The target is [ribosomal protein bS18]-alanine N-acetyltransferase from Bacillota.

Target sequence: MRFERLEYKHLSQMAEIEREAFDMPWTENMFIPEVENPSAYYIVGVRGEEVVCYGGFHSVLDEAHVTNIAVKSTDRGKGIGKFLMSELISRAKLKGASVMMLEVRDGNVPAIKLYEGFGFRVVGVRKKYYNNLHDALIMTLDLNEDANGGV

Starting minibinder sequence: MIPRKEYRSKKSGKIIYVLRGGSDEEIEEALEALEELGIDVDDYDLVEMFFDEDRVIVQLVKGKKVKTVKL

Backbone model:
Amino acid sequence: MRFERLEYKHLSQMAEIEREAFDMPWTENMFIPEVENPSAYYIVGVRGEEVVCYGGFHSVLDEAHVTNIAVKSTDRGKGIGKFLMSELISRAKLKGASVMMLEVRDGNVPAIKLYEGFGFRVVGVRKKYYNNLHDALIMTLDLNEDANGGV
Amino acid sequence: MIPRKEYRSKKSGKIIYVLRGGSDEEIEEALEALEELGIDVDDYDLVEMFFDEDRVIVQLVKGKKVKTVKL
Repeated sequence: MRFERLEYKHLSQMAEIEREAFDMPWTENMFIPEVENPSAYYIVGVRGEEVVCYGGFHSVLDEAHVTNIAVKSTDRGKGIGKFLMSELISRAKLKGASVMMLEVRDGNVPAIKLYEGFGFRVVGVRKKYYNNLHDALIMTLDLNEDANGGV
Repeated sequence: MIPRKEYRSKKSGKIIYVLRGGSDEEIEEALEALEELGIDVDDYDLVEMFFDEDRVIVQLVKGKKVKTVKL
């Protein structure tokens, strides 16, 4: 598997993965602005011409806001999501971010456990955020403390 | 993951991409505040908004340049 930057050629397959992975999937049209957006950073994992996984964040001030991390269902359980998050964290540090932030559905236990494993902590809750039915957990990772051995 | 919200401005139909938070009323208030600052969102290729308890942040993209405004 090879990793490359986001290009227009990836978008249709990314939208397919979104539809299988999420209740409120991003559409192909929603990804189009990300390709040319200087505030966005995405990595895409490919096997030949097949998109297998992707992850990204937006830089807002000195903060990195994770937008999506997804792995094709046939390739889950192989540590790919952990690798993607590790690469996003490394890139955010290189870009000078002091914190990484994300929102996750409160019932998405596998994702929450993954993020906690990196040191993300819940700092808030956005009530009835997903289709007015599910709360979103707001989680943050302090990127400077990781450099100093983390607490 | 973050559900991406697209909001169509009432004034011009400009698509605003909301990364986090923001009721329709909050988005329109932010657009009014940008107008008061002399910023015309229609001049930009991409407009992103971020809302949390204490902040309203707007990122305005034209070409490869980003202008960030705290409201």

Every structure and outcome described here is a computed prediction, and none comes from an experiment.

The first design models P3I with F50D, and the pair appears to impair binding severely. In the starting binder, our first baseline, Pro3 rests against the target's Met24, Tyr129 and Tyr130, while Phe50 meets the target's His65. The edited binder cannot be placed reliably. Putting a charge where an aromatic ring sat may be costly, but either edit could be responsible.

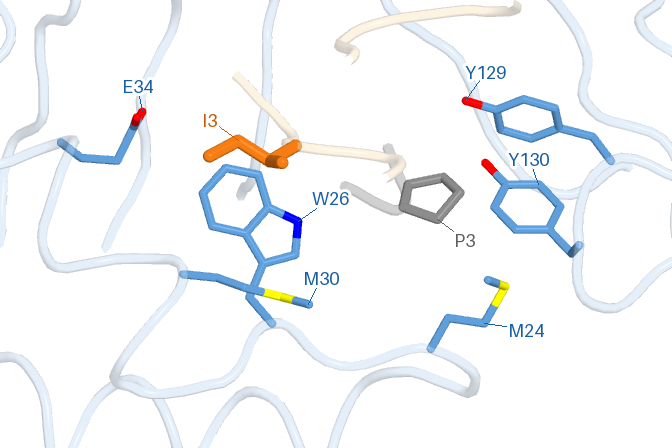
P3I overlaid on the baseline pose near target Met24, Tyr129 and Tyr130, with the old side chain gray, the new one orange and target residues blue. Each close-up shows one of several predicted models, with close polar atoms joined by dashes; a bond that most other predictions lack is treated as absent in the text.

The design with V66I and K70F looks like a big step backward in predicted binding. Both positions lie on the binder's fifth strand, where Val66 touches target Pro38 and Lys70 lies against target Leu61. Larger hydrophobic groups might seem suited to such partners, yet no dependable complex emerges.

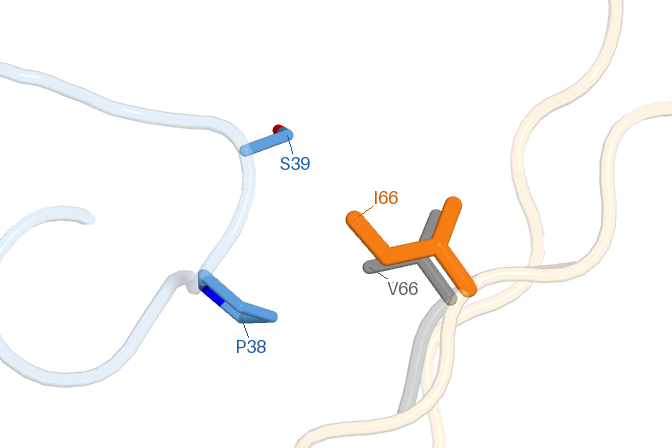
V66I beside target Pro38 and Ser39.

Adding R20H and V61W should leave predicted binding about the same. Binder position 20 trades a salt bridge with target Glu103 for contact with Arg126 and a hydrogen bond to Tyr129. On the fourth strand, Trp61 keeps valine's contact with target Pro38 and adds hydrogen bonds to Asn37 and Ser39. Losses elsewhere, including binder Gln59's bond to that same serine, may offset these gains. The baseline stays.

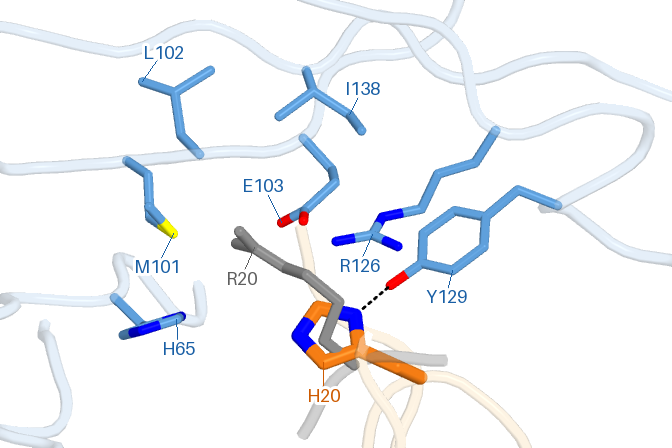
R20H among target His65, Glu103, Arg126 and Tyr129.

My read on R20Y with E48D is a large loss in predicted affinity. Tyrosine cannot reproduce Arg20's salt bridge to target Glu103, and aspartate may be too short for Glu48's hydrogen bonds to target Asn37 and His58. Both explanations are inferences, since the new binding arrangement is uncertain.

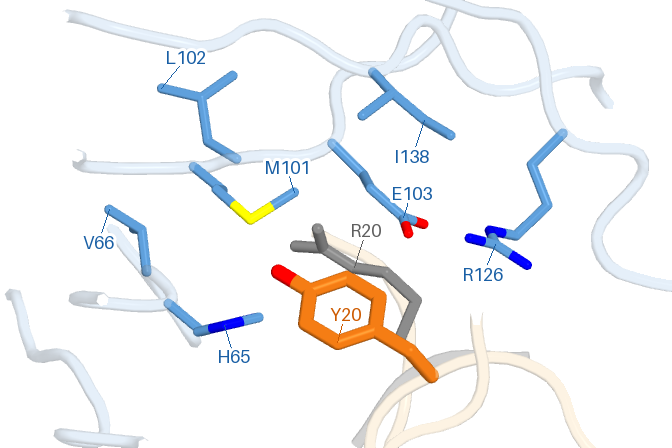
R20Y near target His65, Glu103 and Arg126.

What is modeled next is G63V, and it appears to weaken binding greatly. Binder Gly63 only grazes target Glu36 and Pro38, so contacts do not explain why the variant finds no clear placement. Glycine allows backbone angles that valine resists, and this loop may need them.

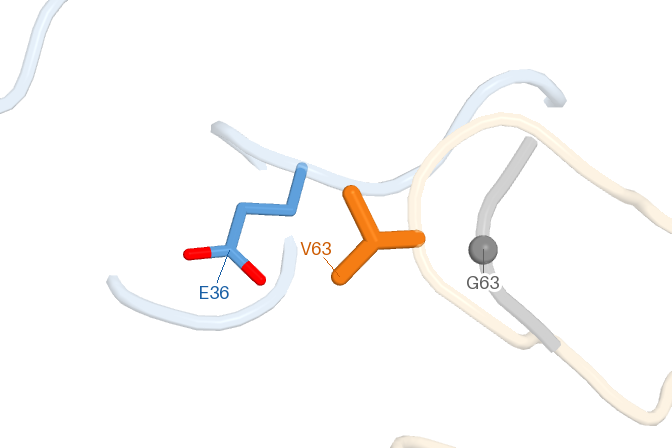
G63V near target Glu36.

Honestly, the E6G design looks like a major setback for predicted binding. Glu6, on the binder's first strand, makes only faint contact with target Met30, yet without it the complex becomes unreliable. The contacts offer no clear reason.

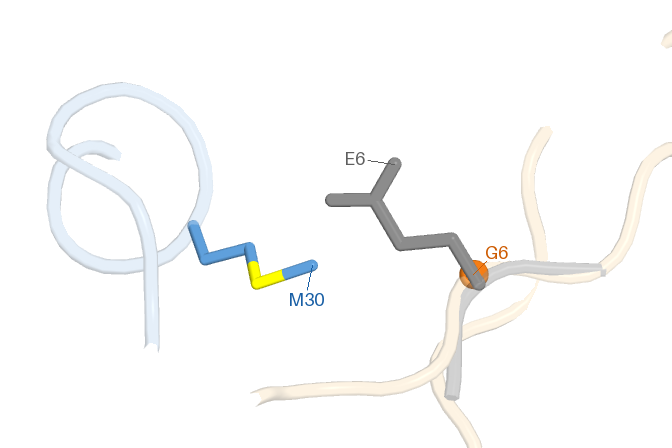
E6G overlaid on the baseline pose beside target Met30.

Adding P3K and E48V is expected to make binding tighter. Lys3 keeps proline's contacts with target Met24 and Tyr129 and gains hydrogen bonds with Tyr129. On the third strand, Val48 gives up hydrogen bonds to target Asn37 and His58, but it also removes a negative charge close to target Glu34, plausibly relieving repulsion. Elsewhere, binder Ile2 now settles against target Trp26, and binder Arg20 engages target His65. This design alone cannot divide the credit, and both edits enter the baseline.

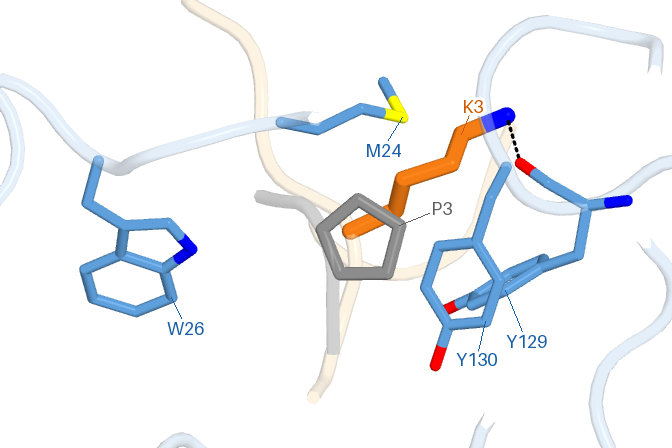
P3K among target Met24, Trp26, Tyr129 and Tyr130.

Here's my read on K70F alone: probably a loss in modeled affinity. In the current baseline, Lys70 has no persistent partner, whereas Phe70 reaches target Leu61. Binder Leu19 and Gln59 also pick up contacts with target His58. None of this explains the decline, a reminder that extra contacts need not make a better design. Lys70 stays.

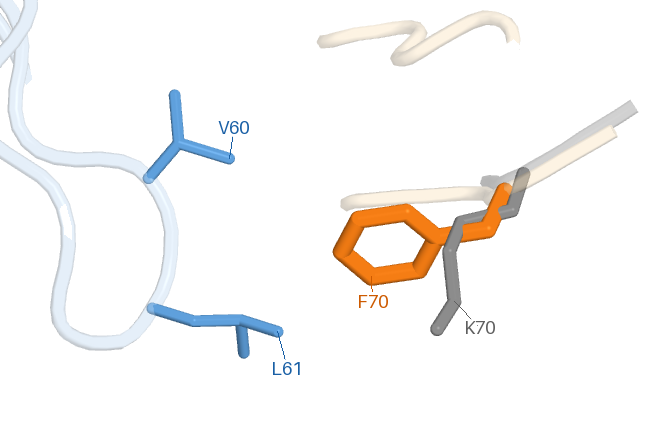
K70F beside target Val60 and Leu61.

The edit modeled in this case is G22K, and it appears to leave binding essentially unaffected. Neither residue at this binder loop position engages the target consistently, which may explain the tolerance. Binder Arg20 loses its packing against target His65 at little apparent cost, and the baseline is unchanged.

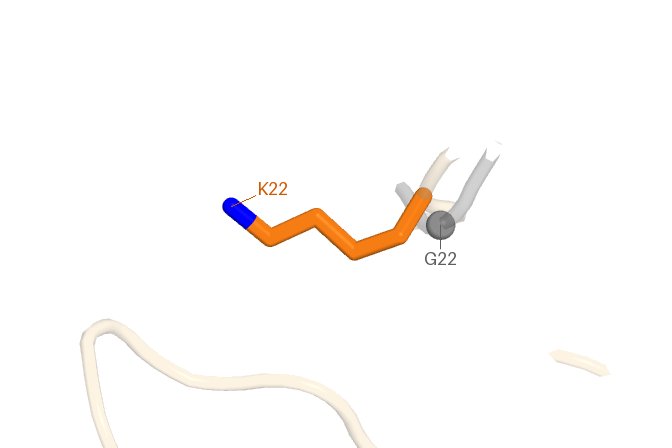
G22K, with no target residue close enough to draw.

The design with I2M and E26D looks like an improvement in predicted binding. Met2 preserves isoleucine's backbone hydrogen bonds to target Trp26 and Thr67, while its packing shifts from Trp26 and Thr67 to His65 and Thr67. A flexible, unbranched side chain may fit there more comfortably. Binder position 26, in the first helix, has no lasting target contact before or after. That makes I2M the likelier contributor, though neither edit is tested alone. Both are carried forward.

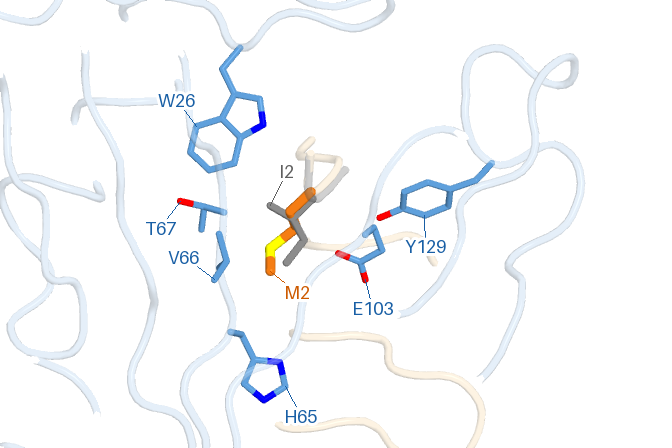
I2M among target Trp26, His65 and Thr67.

Adding L19N should make binding tighter, according to the prediction. Leu19, on the binder's second strand, only brushes target Trp26 and His58, and Asn19 has no regular partner at all. The benefit may be indirect, since binder Leu46 now reaches target Glu36 and binder Val61 reaches target Asn37, as though the sheet sits a little differently. L19N joins the baseline.

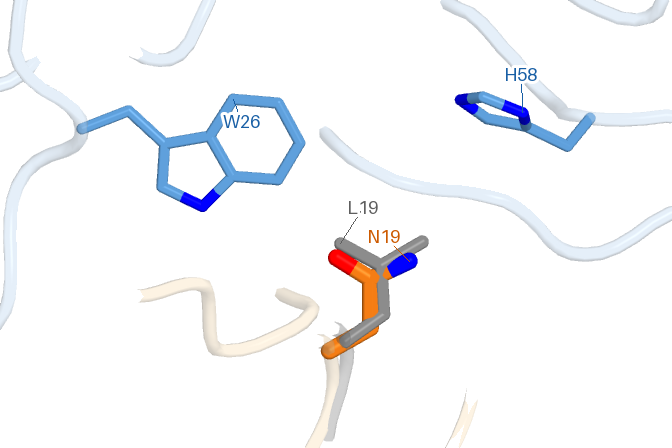
L19N near target Trp26 and His58.

My read on K3P is probably no real difference in computed affinity. The restored proline touches target Met24, Tyr129 and Tyr130 as lysine does, but lacks the hydrogen bonds with Tyr129. Binder Asp52 also loses a salt bridge to target Arg126. These bonds seem dispensable here, which suggests that E48V mattered more in the earlier pair, although the background has since changed. The baseline keeps Lys3.

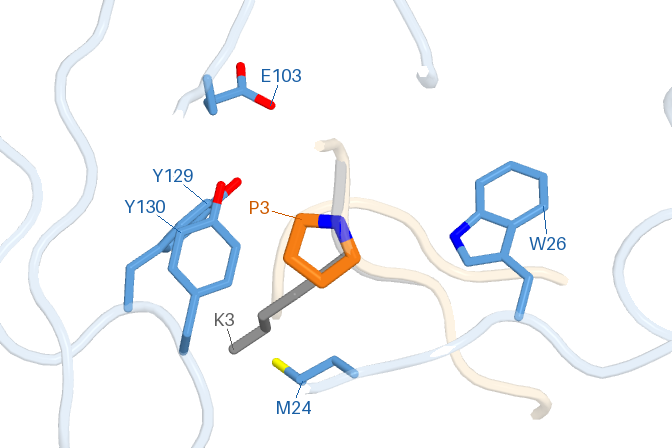
K3P among target Met24, Tyr129 and Tyr130.

Modeled together, M2Y and E6S appear to impair binding severely, leaving no trustworthy complex. A rigid tyrosine ring may not fit where Met2 lies against target His65 and Thr67. However, Glu6 is also gone, and although it only skims target Thr27, Asn29 and Met30, replacing it has already proved costly. We cannot single out the tyrosine.

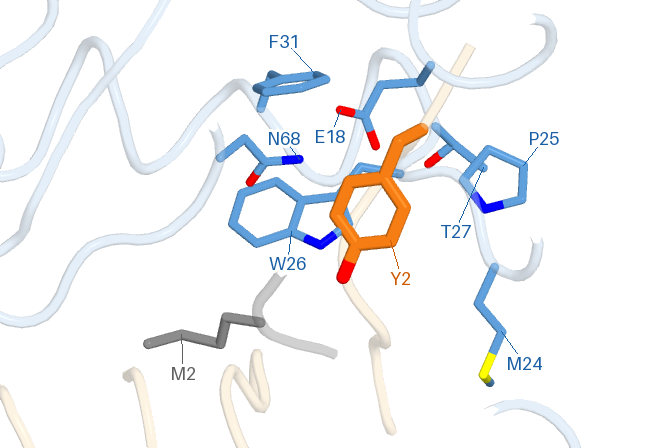
M2Y overlaid on the baseline pose near target Met24, Trp26 and Asn68.

The design with R4W and V66F looks like a long step backward in predicted binding, and its placement is unresolved. Binder Arg4 lies against target Trp26 and Met30, hydrogen-bonds to the Met30 backbone and forms a salt bridge with Glu34. Tryptophan offers bulk without that charge. Phenylalanine may also crowd target Pro38, where Val66 sits, so either edit could do the damage.

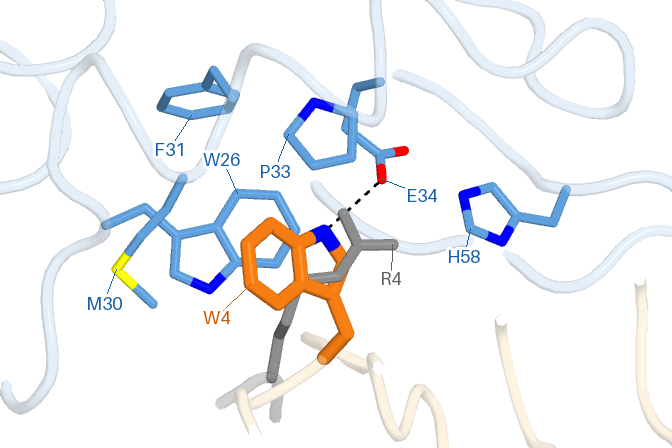
R4W among target Trp26, Met30 and Glu34.

Adding E6Q is expected to make binding much weaker. Glutamine keeps nearly the shape of glutamate but drops its charge, and the binder no longer docks convincingly. This hints that the negative charge matters, although Glu6's marginal contacts with target Thr27, Asn29 and Met30 do not show how.

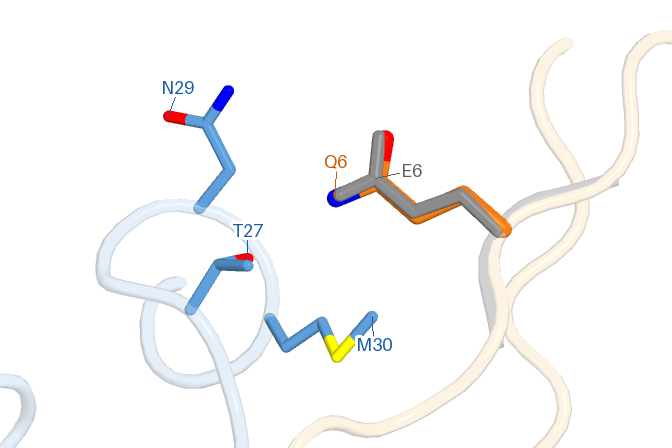
E6Q overlaid on the baseline pose near target Thr27, Asn29 and Met30.

Here's my read on R4L with E53L: probably a large loss in predicted affinity. Leucine might still touch target Trp26 and Met30, but it cannot supply Arg4's side-chain hydrogen bond or its pairing with target Glu34. Glu53, in a binder loop, scarcely reaches target Val125 and Arg126. Losing arginine is the more obvious suspect, but with two edits and no reliable structure, that remains an inference.

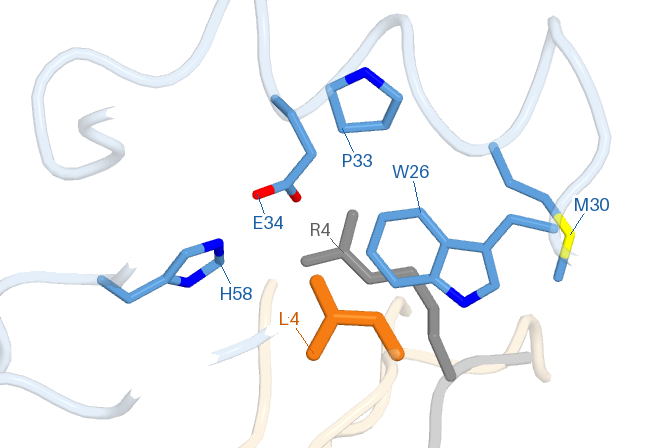
R4L near target Trp26, Met30 and Glu34.

What is modeled here is Q59E, and it appears to impair binding sharply. Gln59, on the binder's fourth strand, hydrogen-bonds to target Asn37, Ser39 and the backbone of Ser59. A charged glutamate side chain can accept hydrogen bonds but cannot donate them, which may break this network and explain why no well-defined complex results.

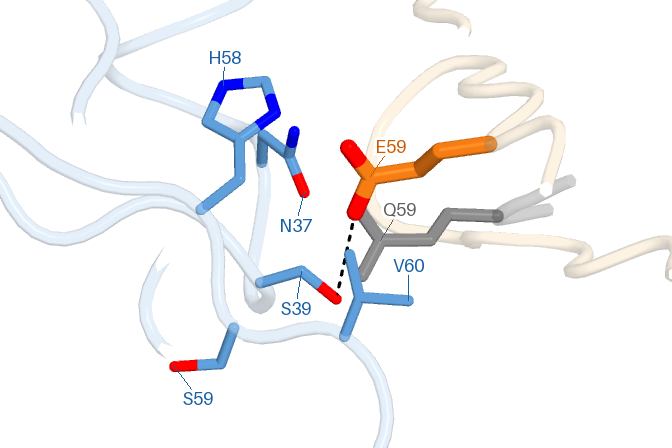
Q59E among target Asn37, Ser39 and Ser59.

Honestly, the design with L46Y and R55K looks like a wash for predicted binding. Tyr46 keeps leucine's contacts with target Pro33 and Glu36 and exchanges Asn37 for Ile32. Lys55 hardly reaches target Glu63, with which the longer arginine forms a salt bridge. The changes may cancel, or each may matter little. Neither is kept.

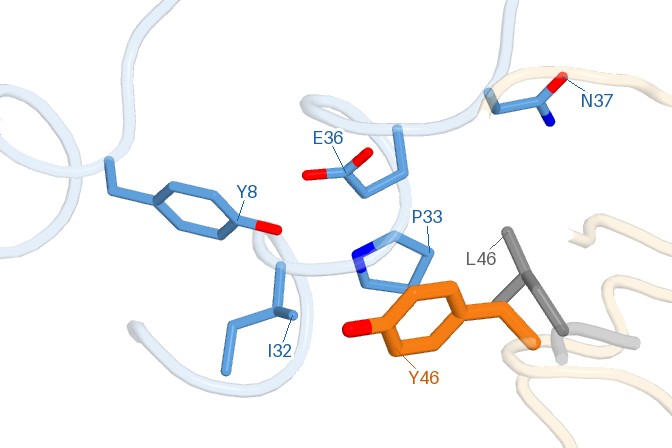
L46Y beside target Ile32, Pro33, Glu36 and Asn37.

Adding E6R should make predicted binding far weaker. It reverses the charge at a binder position that only lightly touches target Thr27, Asn29 and Met30, and the binding arrangement becomes uncertain. Glycine, glutamine and arginine each fare badly here on their own, consistent with a need for negative charge that the direct contacts leave unexplained.

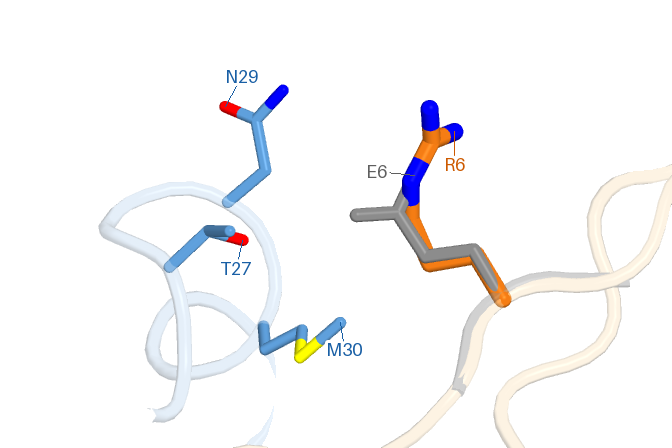
E6R overlaid on the baseline pose near target Thr27, Asn29 and Met30.

The best design overall carries I2M, P3K, L19N, E26D and E48V. It is predicted to bind far better than the starting binder, and its interface is modeled with confidence.

Final sequence: MMKRKEYRSKKSGKIIYVNRGGSDEDIEEALEALEELGIDVDDYDLVVMFFDEDRVIVQLVKGKKVKTVKL

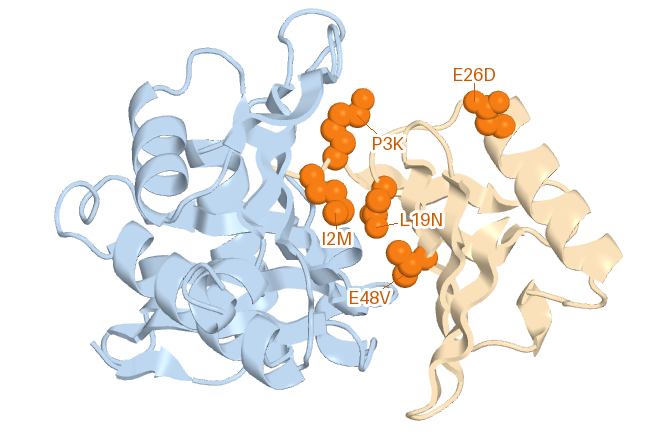
The whole final complex, with the target pale blue, the binder pale orange and side chains that differ from the start as orange spheres.

The predictions favor a binder whose N-terminus fits closely into the target. Binder Met1 lies against target Phe22, Met24 and Asn68, while Met2 combines flexible hydrophobic packing with backbone hydrogen bonds to target Trp26 and Thr67. Position 3 can use either lysine or proline to cover target Met24, Tyr129 and Tyr130. Arg4 supplies a positive partner for target Glu34, and a neutral residue at binder position 48 seems preferable to an acid near that same glutamate.

Along the binder's sheet, the favored design keeps a hydrogen-bond donor at Gln59 and a small polar residue at position 19. Tyr17, Leu46, Val61 and Val66 cover the target surface around Pro33 and Pro38, while Phe50 and Ile57 provide hydrophobic packing around target Val60. Binder Arg20, Asp52 and Arg55 pair with target Glu103, Arg126 and Glu63, respectively, although each bridge is absent from some design that fares about as well as its baseline.

The predictions argue against replacing binder Glu6, or putting valine at 63, glutamate at 59 or phenylalanine at 70. Replacing Arg4, enlarging Val66 and placing aspartate at 50 or tyrosine at 2 also look risky, though that evidence comes only from paired edits. Glu6 and Gly63 are worth keeping even though they hardly touch the target.